Substitutions in a nanobody directed at an ArnR1-like winged helix protein

The target was an ArnR1-like winged helix-turn-helix domain-containing protein from Candidatus Thorarchaeota, possibly represented here by a single domain. The site considered comprised strands and loops together with parts of the adjoining helices.

Target sequence: MDFILQPSVWGILMELKWGDRFERDLIEKIPQEGIAFDEIRDRLLELGLVYRFRGGQNSPYLCLTDKGQLLMDRLIQAQDILDSDDSI

Starting nanobody sequence: QVQLQESGGGLVQAGGSLRLSCAASGYTVSDLINGWYRQAPGKEREFVAAIPDEHKTSYADSVKGRFTISRDNAKNTVYLQMNSLKPEDTAVYYCAAQPRWSLDIEYWGQGTQVTVSS

Predicted starting complex, target first:
């Protein structure tokens, strides 16, 4: 659980929530310092949260799995609750 | 034993159409990412199309709009519909399957020749 909440990992998952991305574009969005993209990707693959395939430029894409989509839906809902001014 | 068997290749005139089939055995096509690659003589094998799931497809830019990948889960078969064929499409076409966690192709078919004449 600690892994998912790290800023670079969370940033990648947020990008993928809104659409499939080339890995090269995701690399550009993470901090230079911290966990390397390849390690993040491999851990997300191991957790079953993402999958890889070749895109239209013969370059690797990442996509959320159904598990990854569900996880992000729940975490975004939790964040919306925290940010909400609403009350019963 | 996993086996991929291509069929449907042949000789066709430029502007013509062919449909390639890939019958899979030893695994369920919905469990892996299925795709097509091709290799012309003296060139490297290149990506043509992939179908990661039934709602997503991807294509090499050179074939986009002309080729369509699909699969039939009931027949455990993957297809490549090739329209508006050009001489540049001449190659051996390979069916391929990869795990979802890797770009490395785990299983290859034997290949089927497609020849497009002017």
């Amino acid at each position: 659980m600690d892994f998912i909440l790290q800023p670079s990992v969370w940033g990648i998952l947020m990008e993928l929530k809104w659409g499939d991305r080339f890995e090269r574009d995701l690399i550009e969005k993470i901090p230079q310092e911290g966990i390397a993209f390849d390690e993040i990707r491999d851990r997300l693959l191991e957790l079953g949260l993402v999958y890889r395939f070749r895109g239209g430029q013969n370059s690797p894409y990442l996509c959320l799995t159904d598990k990854g989509q569900l996880l992000m839906d729940r975490l975004i809902q939790a964040q919306d609750i925290l940010d909400s001014d609403d009350s019963i | 034993q996993v086996q991929l068997q291509e069929s449907g290749g042949g000789l066709v005139q430029a502007g013509g159409s062919l449909r390639l089939s890939c019958a899979a055995s030893g695994y369920t096509v919905s469990d892996l990412i299925n795709g097509w690659y091709r290799q012309a003589p003296g060139k490297e094998r290149e990506f043509v199309a992939a179908i990661p799931d039934e709602h997503k497809t991807s294509y090499a830019d050179s074939v986009k709009g002309r080729f369509t990948i699909s699969r039939d889960n009931a027949k455990n078969t993957v297809y490549l519909q090739m329209n508006s064929l050009k001489p540049e499409d001449t190659a051996v076409y390979y069916c391929a399957a990869q795990p979802r966690w890797s770009l490395d192709i785990e299983y290859w078919g034997q290949g089927t020749q497609v020849t497009v004449s002017s």

All structures and changes in binding were computed rather than measured. Each variant was built on, and compared with, the best design so far, termed the template. Nanobody residues, including those of the complementarity-determining regions (CDRs), were numbered sequentially.

Leucine in place of the binder's Pro52 (CDR2), with isoleucine in place of Gln98 (CDR3), seemed to hurt predicted binding. Neither this variant nor the starting design could be placed reliably on the target, so no contact explained the difference.

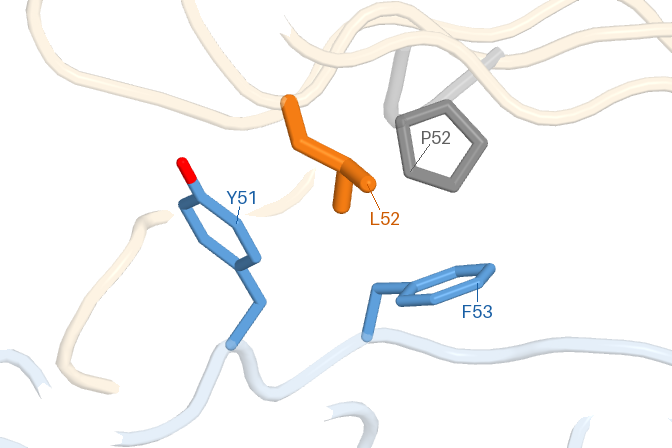
Leucine in place of Pro52 near target Tyr51 and Phe53, with the old side chain gray, the new one orange and target residues blue. In every panel, a dashed line is a polar contact in that particular model; the discussion ignores those that don't recur across predictions.

With proline in place of Ile33 (CDR1), isoleucine in place of Tyr59 (CDR2) and arginine in place of Leu103 (CDR3), predicted affinity was lower. Proline restricts the backbone and arginine adds charge, but without a dependable pose neither could be blamed.

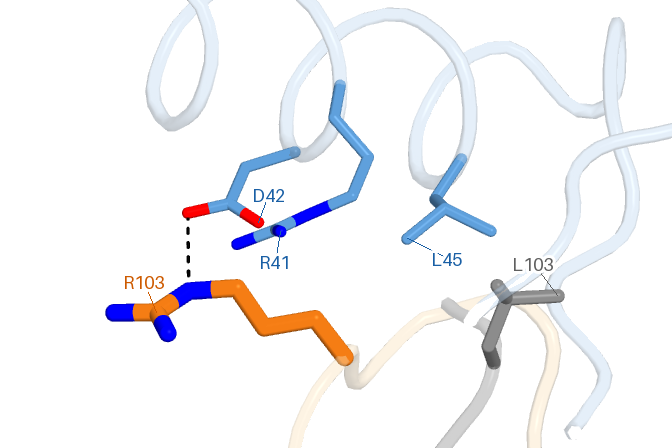
Arginine in place of Leu103 near target Arg41, Asp42 and Leu45, with the template superposed on the variant's pose.

Given valine in place of Ile33, tryptophan in place of Tyr59 and glutamate in place of Arg100 (CDR3), the nanobody was expected to bind worse. The pose remained uncertain, leaving the role of the charge reversal unknown.

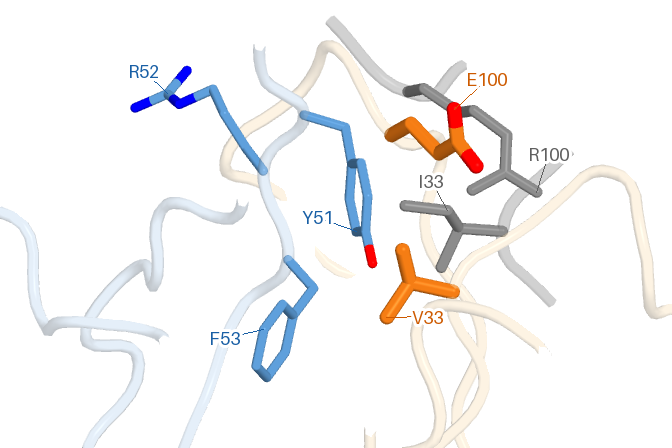
Glutamate and valine in place of Arg100 and Ile33, near target Tyr51, Arg52 and Phe53.

Phenylalanine and asparagine in place of Lys56 and Ser58 (both CDR2), with serine in place of Arg100, were predicted to be unfavorable. Two positive charges were removed, but no credible interface emerged from which to interpret the loss.

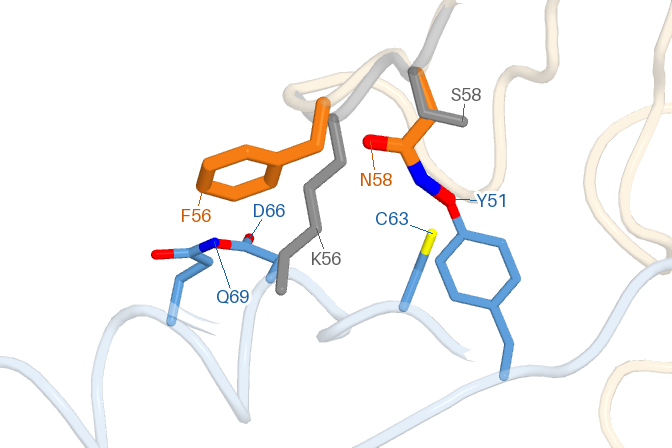
Phenylalanine and asparagine in place of Lys56 and Ser58, near target Tyr51, Cys63 and Asp66, with the template superposed.

Modelled affinity with tryptophan, arginine and tyrosine in place of Ile33, Gln98 and Arg100 was reduced. These bulky residues yielded no settled orientation, and the starting design remained the template.

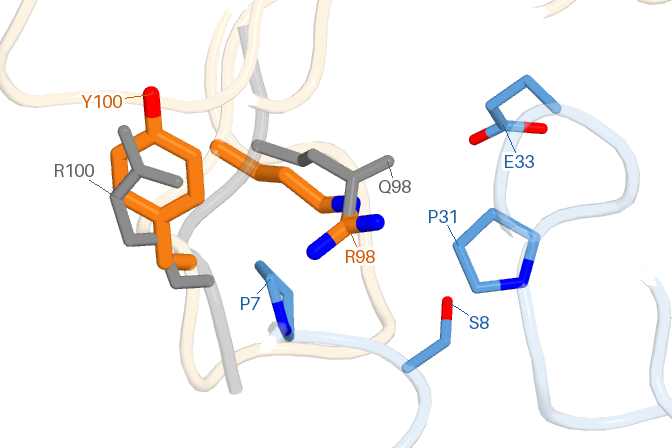
Arginine and tyrosine in place of Gln98 and Arg100, near target Pro7, Ser8, Pro31 and Glu33, with the template superposed.

Leucine in place of Pro52, with aspartate and arginine in place of Pro99 and Trp101 (both CDR3), seemed to help predicted binding greatly, and this variant became the template. A defined pose appeared, in which Leu52 lay against target Tyr51, Phe53 and Tyr61, Arg101 rested on target Leu45, and Asp99 made no persistent contact. Leucine plausibly suited that aromatic patch, but it had not sufficed alongside Ile98 in the first variant, so the gain belonged to the combination.

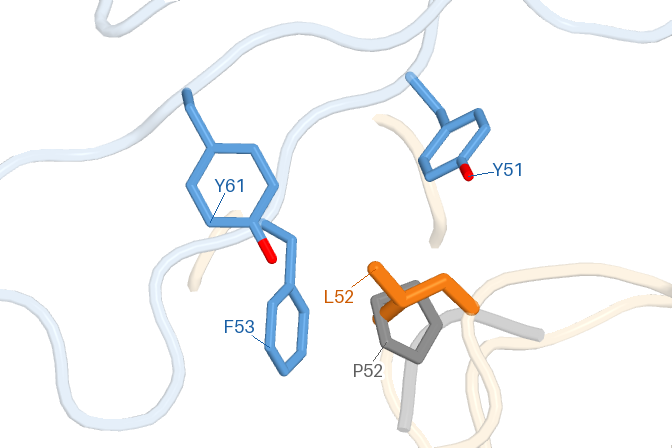
Leucine in place of Pro52, near target Tyr51, Phe53 and Tyr61.

With alanine in place of Leu103 and glutamate in place of neighboring Asp104, predicted affinity was higher, and both substitutions were carried forward. Leucine had touched target Arg52, Phe53, Arg54 and Pro60, whereas alanine reached only the first two. Neither acid at position 104 engaged the target steadily. Although binder Asp53 stopped packing against target Tyr51, Ser58 now met target Phe53, Gln98 hydrogen-bonded to the target backbone at Arg54, and the Ser102 backbone bonded to target Arg52. The smaller side chain may have let CDR3 settle closer to the strand.

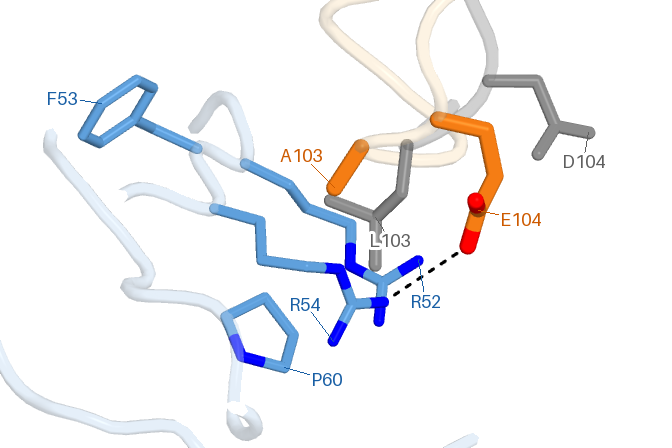
Alanine and glutamate in place of Leu103 and Asp104, near target Arg52, Phe53, Arg54 and Pro60.

Given phenylalanine in place of Leu52 and tyrosines in place of Arg100 and Arg101, the nanobody was expected to bind worse. Phe52 extended its reach to target Tyr61 and Cys63, Tyr101 reached target Asp42 but lost the backbone hydrogen bond to target Arg52, and Tyr100 preserved the arginine's contacts. Binder Asp53 also approached the like-charged target Asp66, and Ser58 left target Phe53. These costs perhaps outweighed the added aromatic packing.

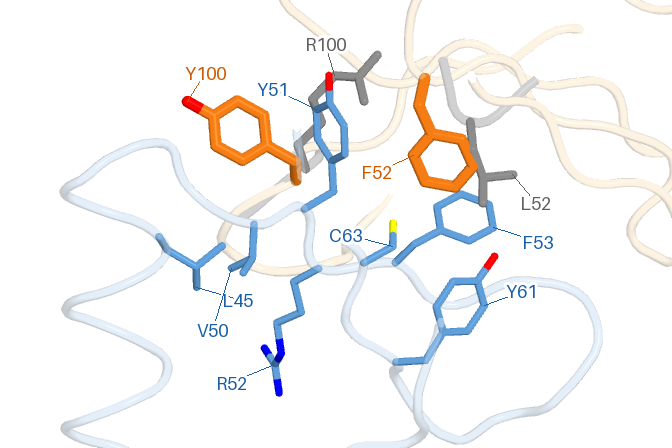
Phenylalanine and tyrosine in place of Leu52 and Arg100, near target Tyr51, Arg52, Phe53, Tyr61 and Cys63.

Isoleucine, histidine and aspartate in place of Leu52, Arg101 and Glu104 were predicted to be roughly neutral for binding, and were not adopted. Ile52 still covered target Tyr51 and Phe53, His101 kept the contacts with target Leu45 and Arg52, and Asp104 only grazed target Arg54. Binder Lys56 replaced Asp53 as a hydrogen-bond partner of target Tyr51. The largely conserved packing probably explained the tolerance.

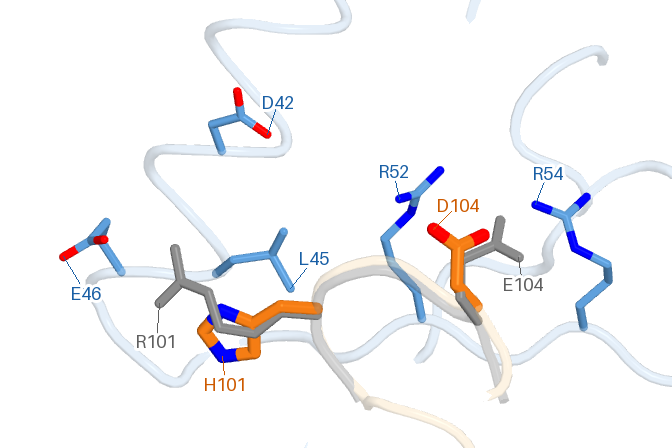
Histidine and aspartate in place of Arg101 and Glu104, near target Leu45, Arg52 and Arg54.

Computed affinity with alanine, arginine and lysine in place of Leu52, Gln98 and Arg101 was sharply reduced. The pose shifted: Arg98 bonded to the target backbone at Arg52 instead of Arg54, Lys101 reached target Glu46, and framework Phe47 lost its hold on target Phe53 and Gly56. Ala52 still touched the aromatic patch, so the damage may have come from the wider rearrangement.

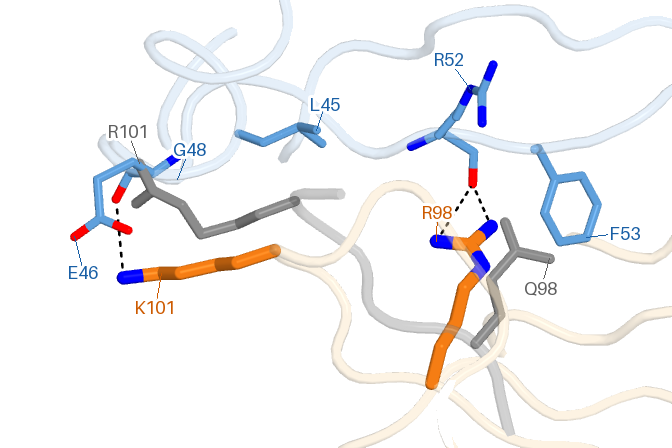
Arginine and lysine in place of Gln98 and Arg101, near target Leu45, Glu46, Arg52 and Phe53, with the template superposed.

Valine, threonine and tyrosine in place of Ser58, Ala103 and Glu104 seemed to hurt predicted binding severely. Val58 left target Phe53 and merely brushed Tyr61, Thr103 exchanged target Arg52 and Phe53 for Pro60, and Tyr104 found no stable partner. Hydrogen bonds from binder Gln98 and Arg101 also disappeared, suggesting that branched side chains fitted poorly at one or both positions beside target Phe53.

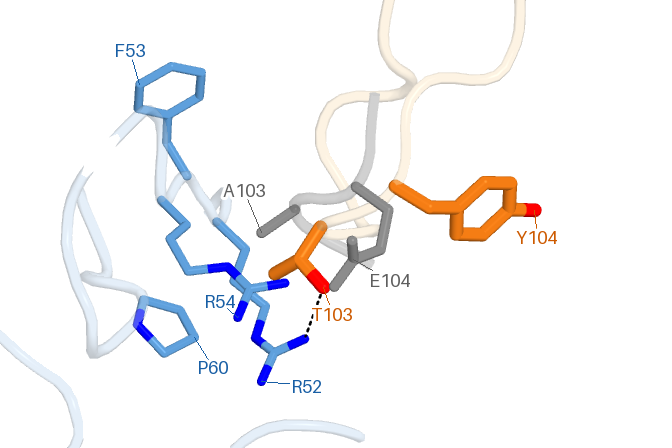
Threonine and tyrosine in place of Ala103 and Glu104, near target Arg52, Phe53, Arg54 and Pro60.

With tyrosines in place of Arg100 and Arg101 and leucine in place of Ala103, predicted affinity was much lower. The replaced residues had contacted target Leu45 and the strand from Tyr51 to Phe53, but the variant had no reliable pose. Both the tyrosine pair and Leu103 had appeared in defined complexes, which pointed to their combination as the problem.

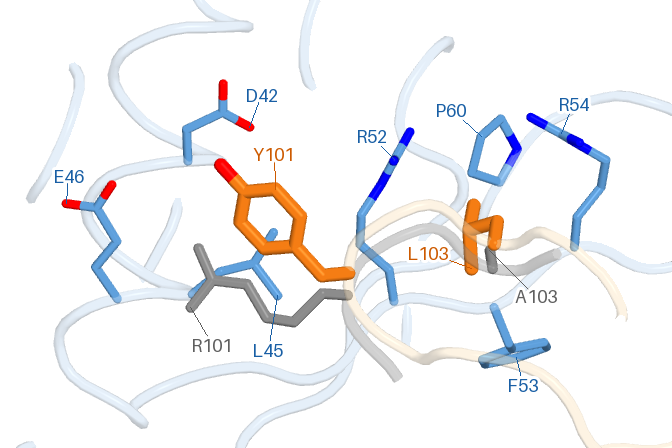
Tyrosine and leucine in place of Arg101 and Ala103, near target Leu45, Arg52, Phe53 and Pro60.

Given leucine, lysine and arginine in place of Ile33, Arg101 and Ser102, the nanobody was expected to bind far worse. In the template, Ile33 had leaned on target Tyr51 and Phe53, while the backbones of residues 101 and 102 bonded to target Arg52. The variant could not be positioned with confidence, and the individual effects were inseparable.

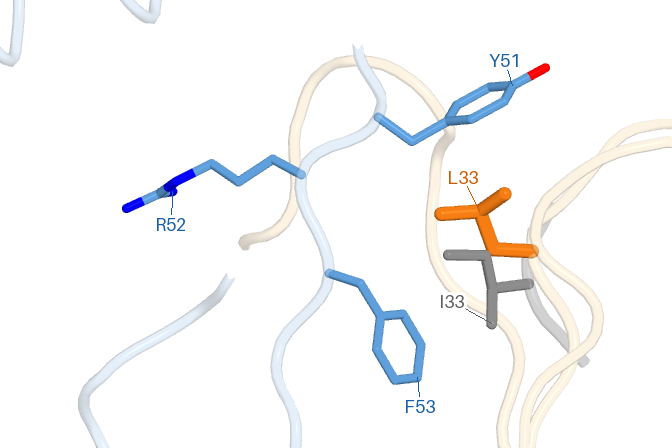
Leucine in place of Ile33, near target Tyr51, Arg52 and Phe53.

Tyrosine in place of Leu52 and alanine in place of Gln98 were predicted to be strongly unfavorable. No trustworthy pose remained. Alanine could not reproduce the glutamine's side-chain hydrogen bond to target Arg54, and tyrosine may have crowded target Tyr51 and Phe53, although neither substitution was tested alone.

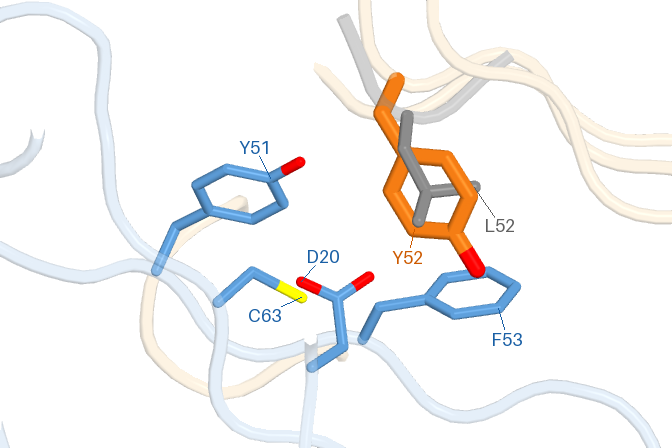
Tyrosine in place of Leu52, near target Asp20, Tyr51, Phe53 and Cys63, with the variant superposed on the template's pose.

Modelled affinity with glycines in place of Glu54 and His55 (both CDR2) and valine in place of Ser102 was improved, and this variant became the template. Neither original CDR2 residue had made a lasting contact, nor did Gly55, but the Gly54 backbone hydrogen-bonded to target Asp66. Binder Asp53 bonded to the backbone of that aspartate and packed against target Tyr51, to which it now bonded through its own backbone. Added flexibility and the removal of a negative charge may have allowed this approach. Val102 only skimmed target Arg52, losing the serine's backbone bond.

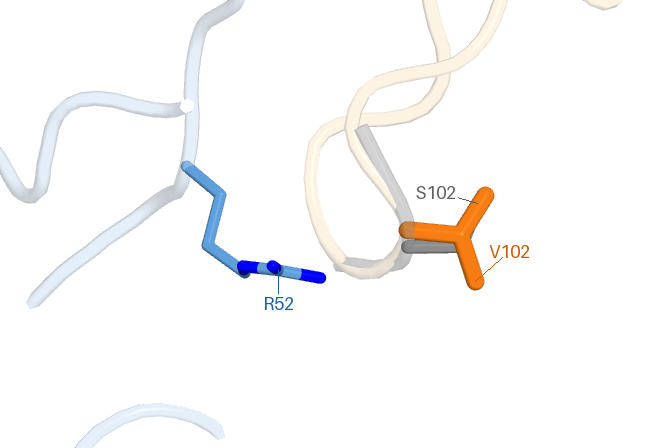
Valine in place of Ser102, near target Arg52.

Phenylalanine, tyrosine and threonine in place of Leu52, Arg100 and Val102 seemed to hurt predicted binding greatly. The first two kept their predecessors' contacts, and Thr102 restored a backbone bond to target Arg52, but binder Asp53 lost its packing on target Tyr51 and its bonds to Tyr51 and Asp66. As in the earlier variant carrying Phe52 and Tyr100, the rings may have disturbed neighboring CDR2 contacts.

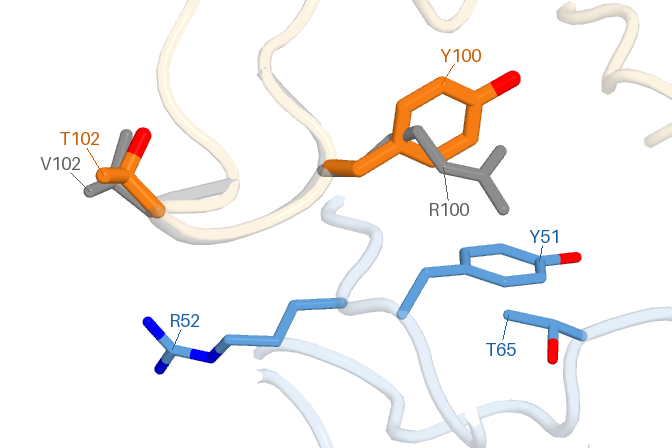
Tyrosine and threonine in place of Arg100 and Val102, near target Tyr51, Arg52 and Thr65.

With aspartate in place of Ile33 and alanine in place of Ser58, predicted affinity was far lower. Both original residues had touched target Phe53, and the pose became uncertain without them. A carboxylate against the aromatic patch was a plausible cause, though the lost serine hydroxyl could have contributed.

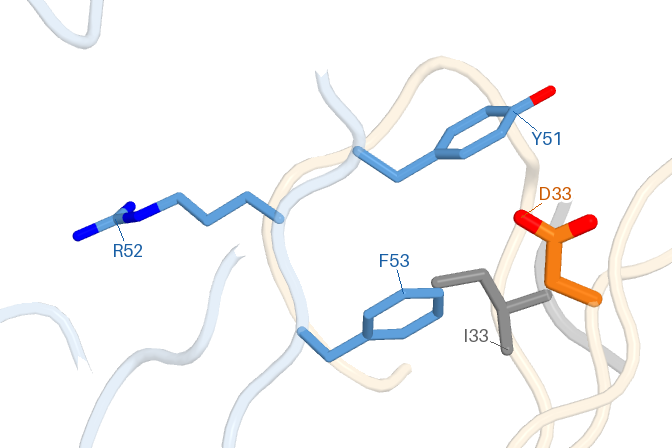
Aspartate in place of Ile33, near target Tyr51, Arg52 and Phe53.

The best design overall carried Leu52, Gly54, Gly55, Asp99, Arg101, Val102, Ala103 and Glu104. It had a confidently modelled interface and was predicted to bind far better than the starting nanobody.

Final sequence: QVQLQESGGGLVQAGGSLRLSCAASGYTVSDLINGWYRQAPGKEREFVAAILDGGKTSYADSVKGRFTISRDNAKNTVYLQMNSLKPEDTAVYYCAAQDRRVAEIEYWGQGTQVTVSS

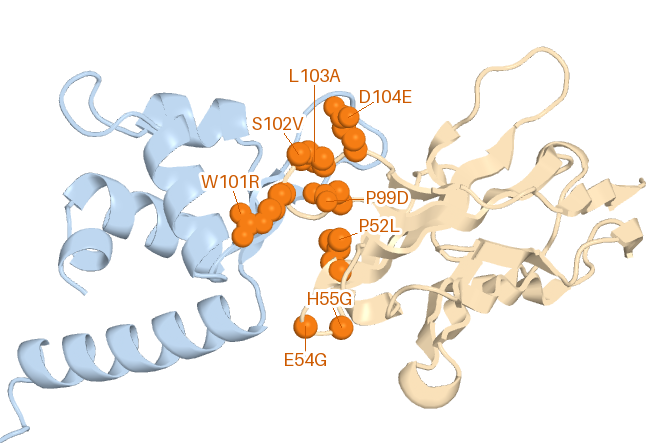
The final complex, with the target pale blue, the binder pale orange and side chains differing from the start as orange spheres.

Taken together, the predictions favored a binder that enclosed target Tyr51 and Phe53, using medium aliphatic side chains at positions 33 and 52, framework Phe47, and small residues at 50, 58 and 103. Along the same stretch of target, they favored Gln98 bonding to the backbone of Arg54 and Arg100 pairing backbones with Arg52, while arginine or histidine at 101 covered target Leu45. In CDR2, the preferred arrangement had Asp53 and a glycine-rich turn hydrogen-bonding to target Asp66, with Lys56 forming a salt bridge to target Asp20. They disfavored variants with charge at 33, aromatic rings at 52 or 100, replacements for Gln98, or larger residues at 58 and 103, although each of these preferences was inferred from substitutions made in combination.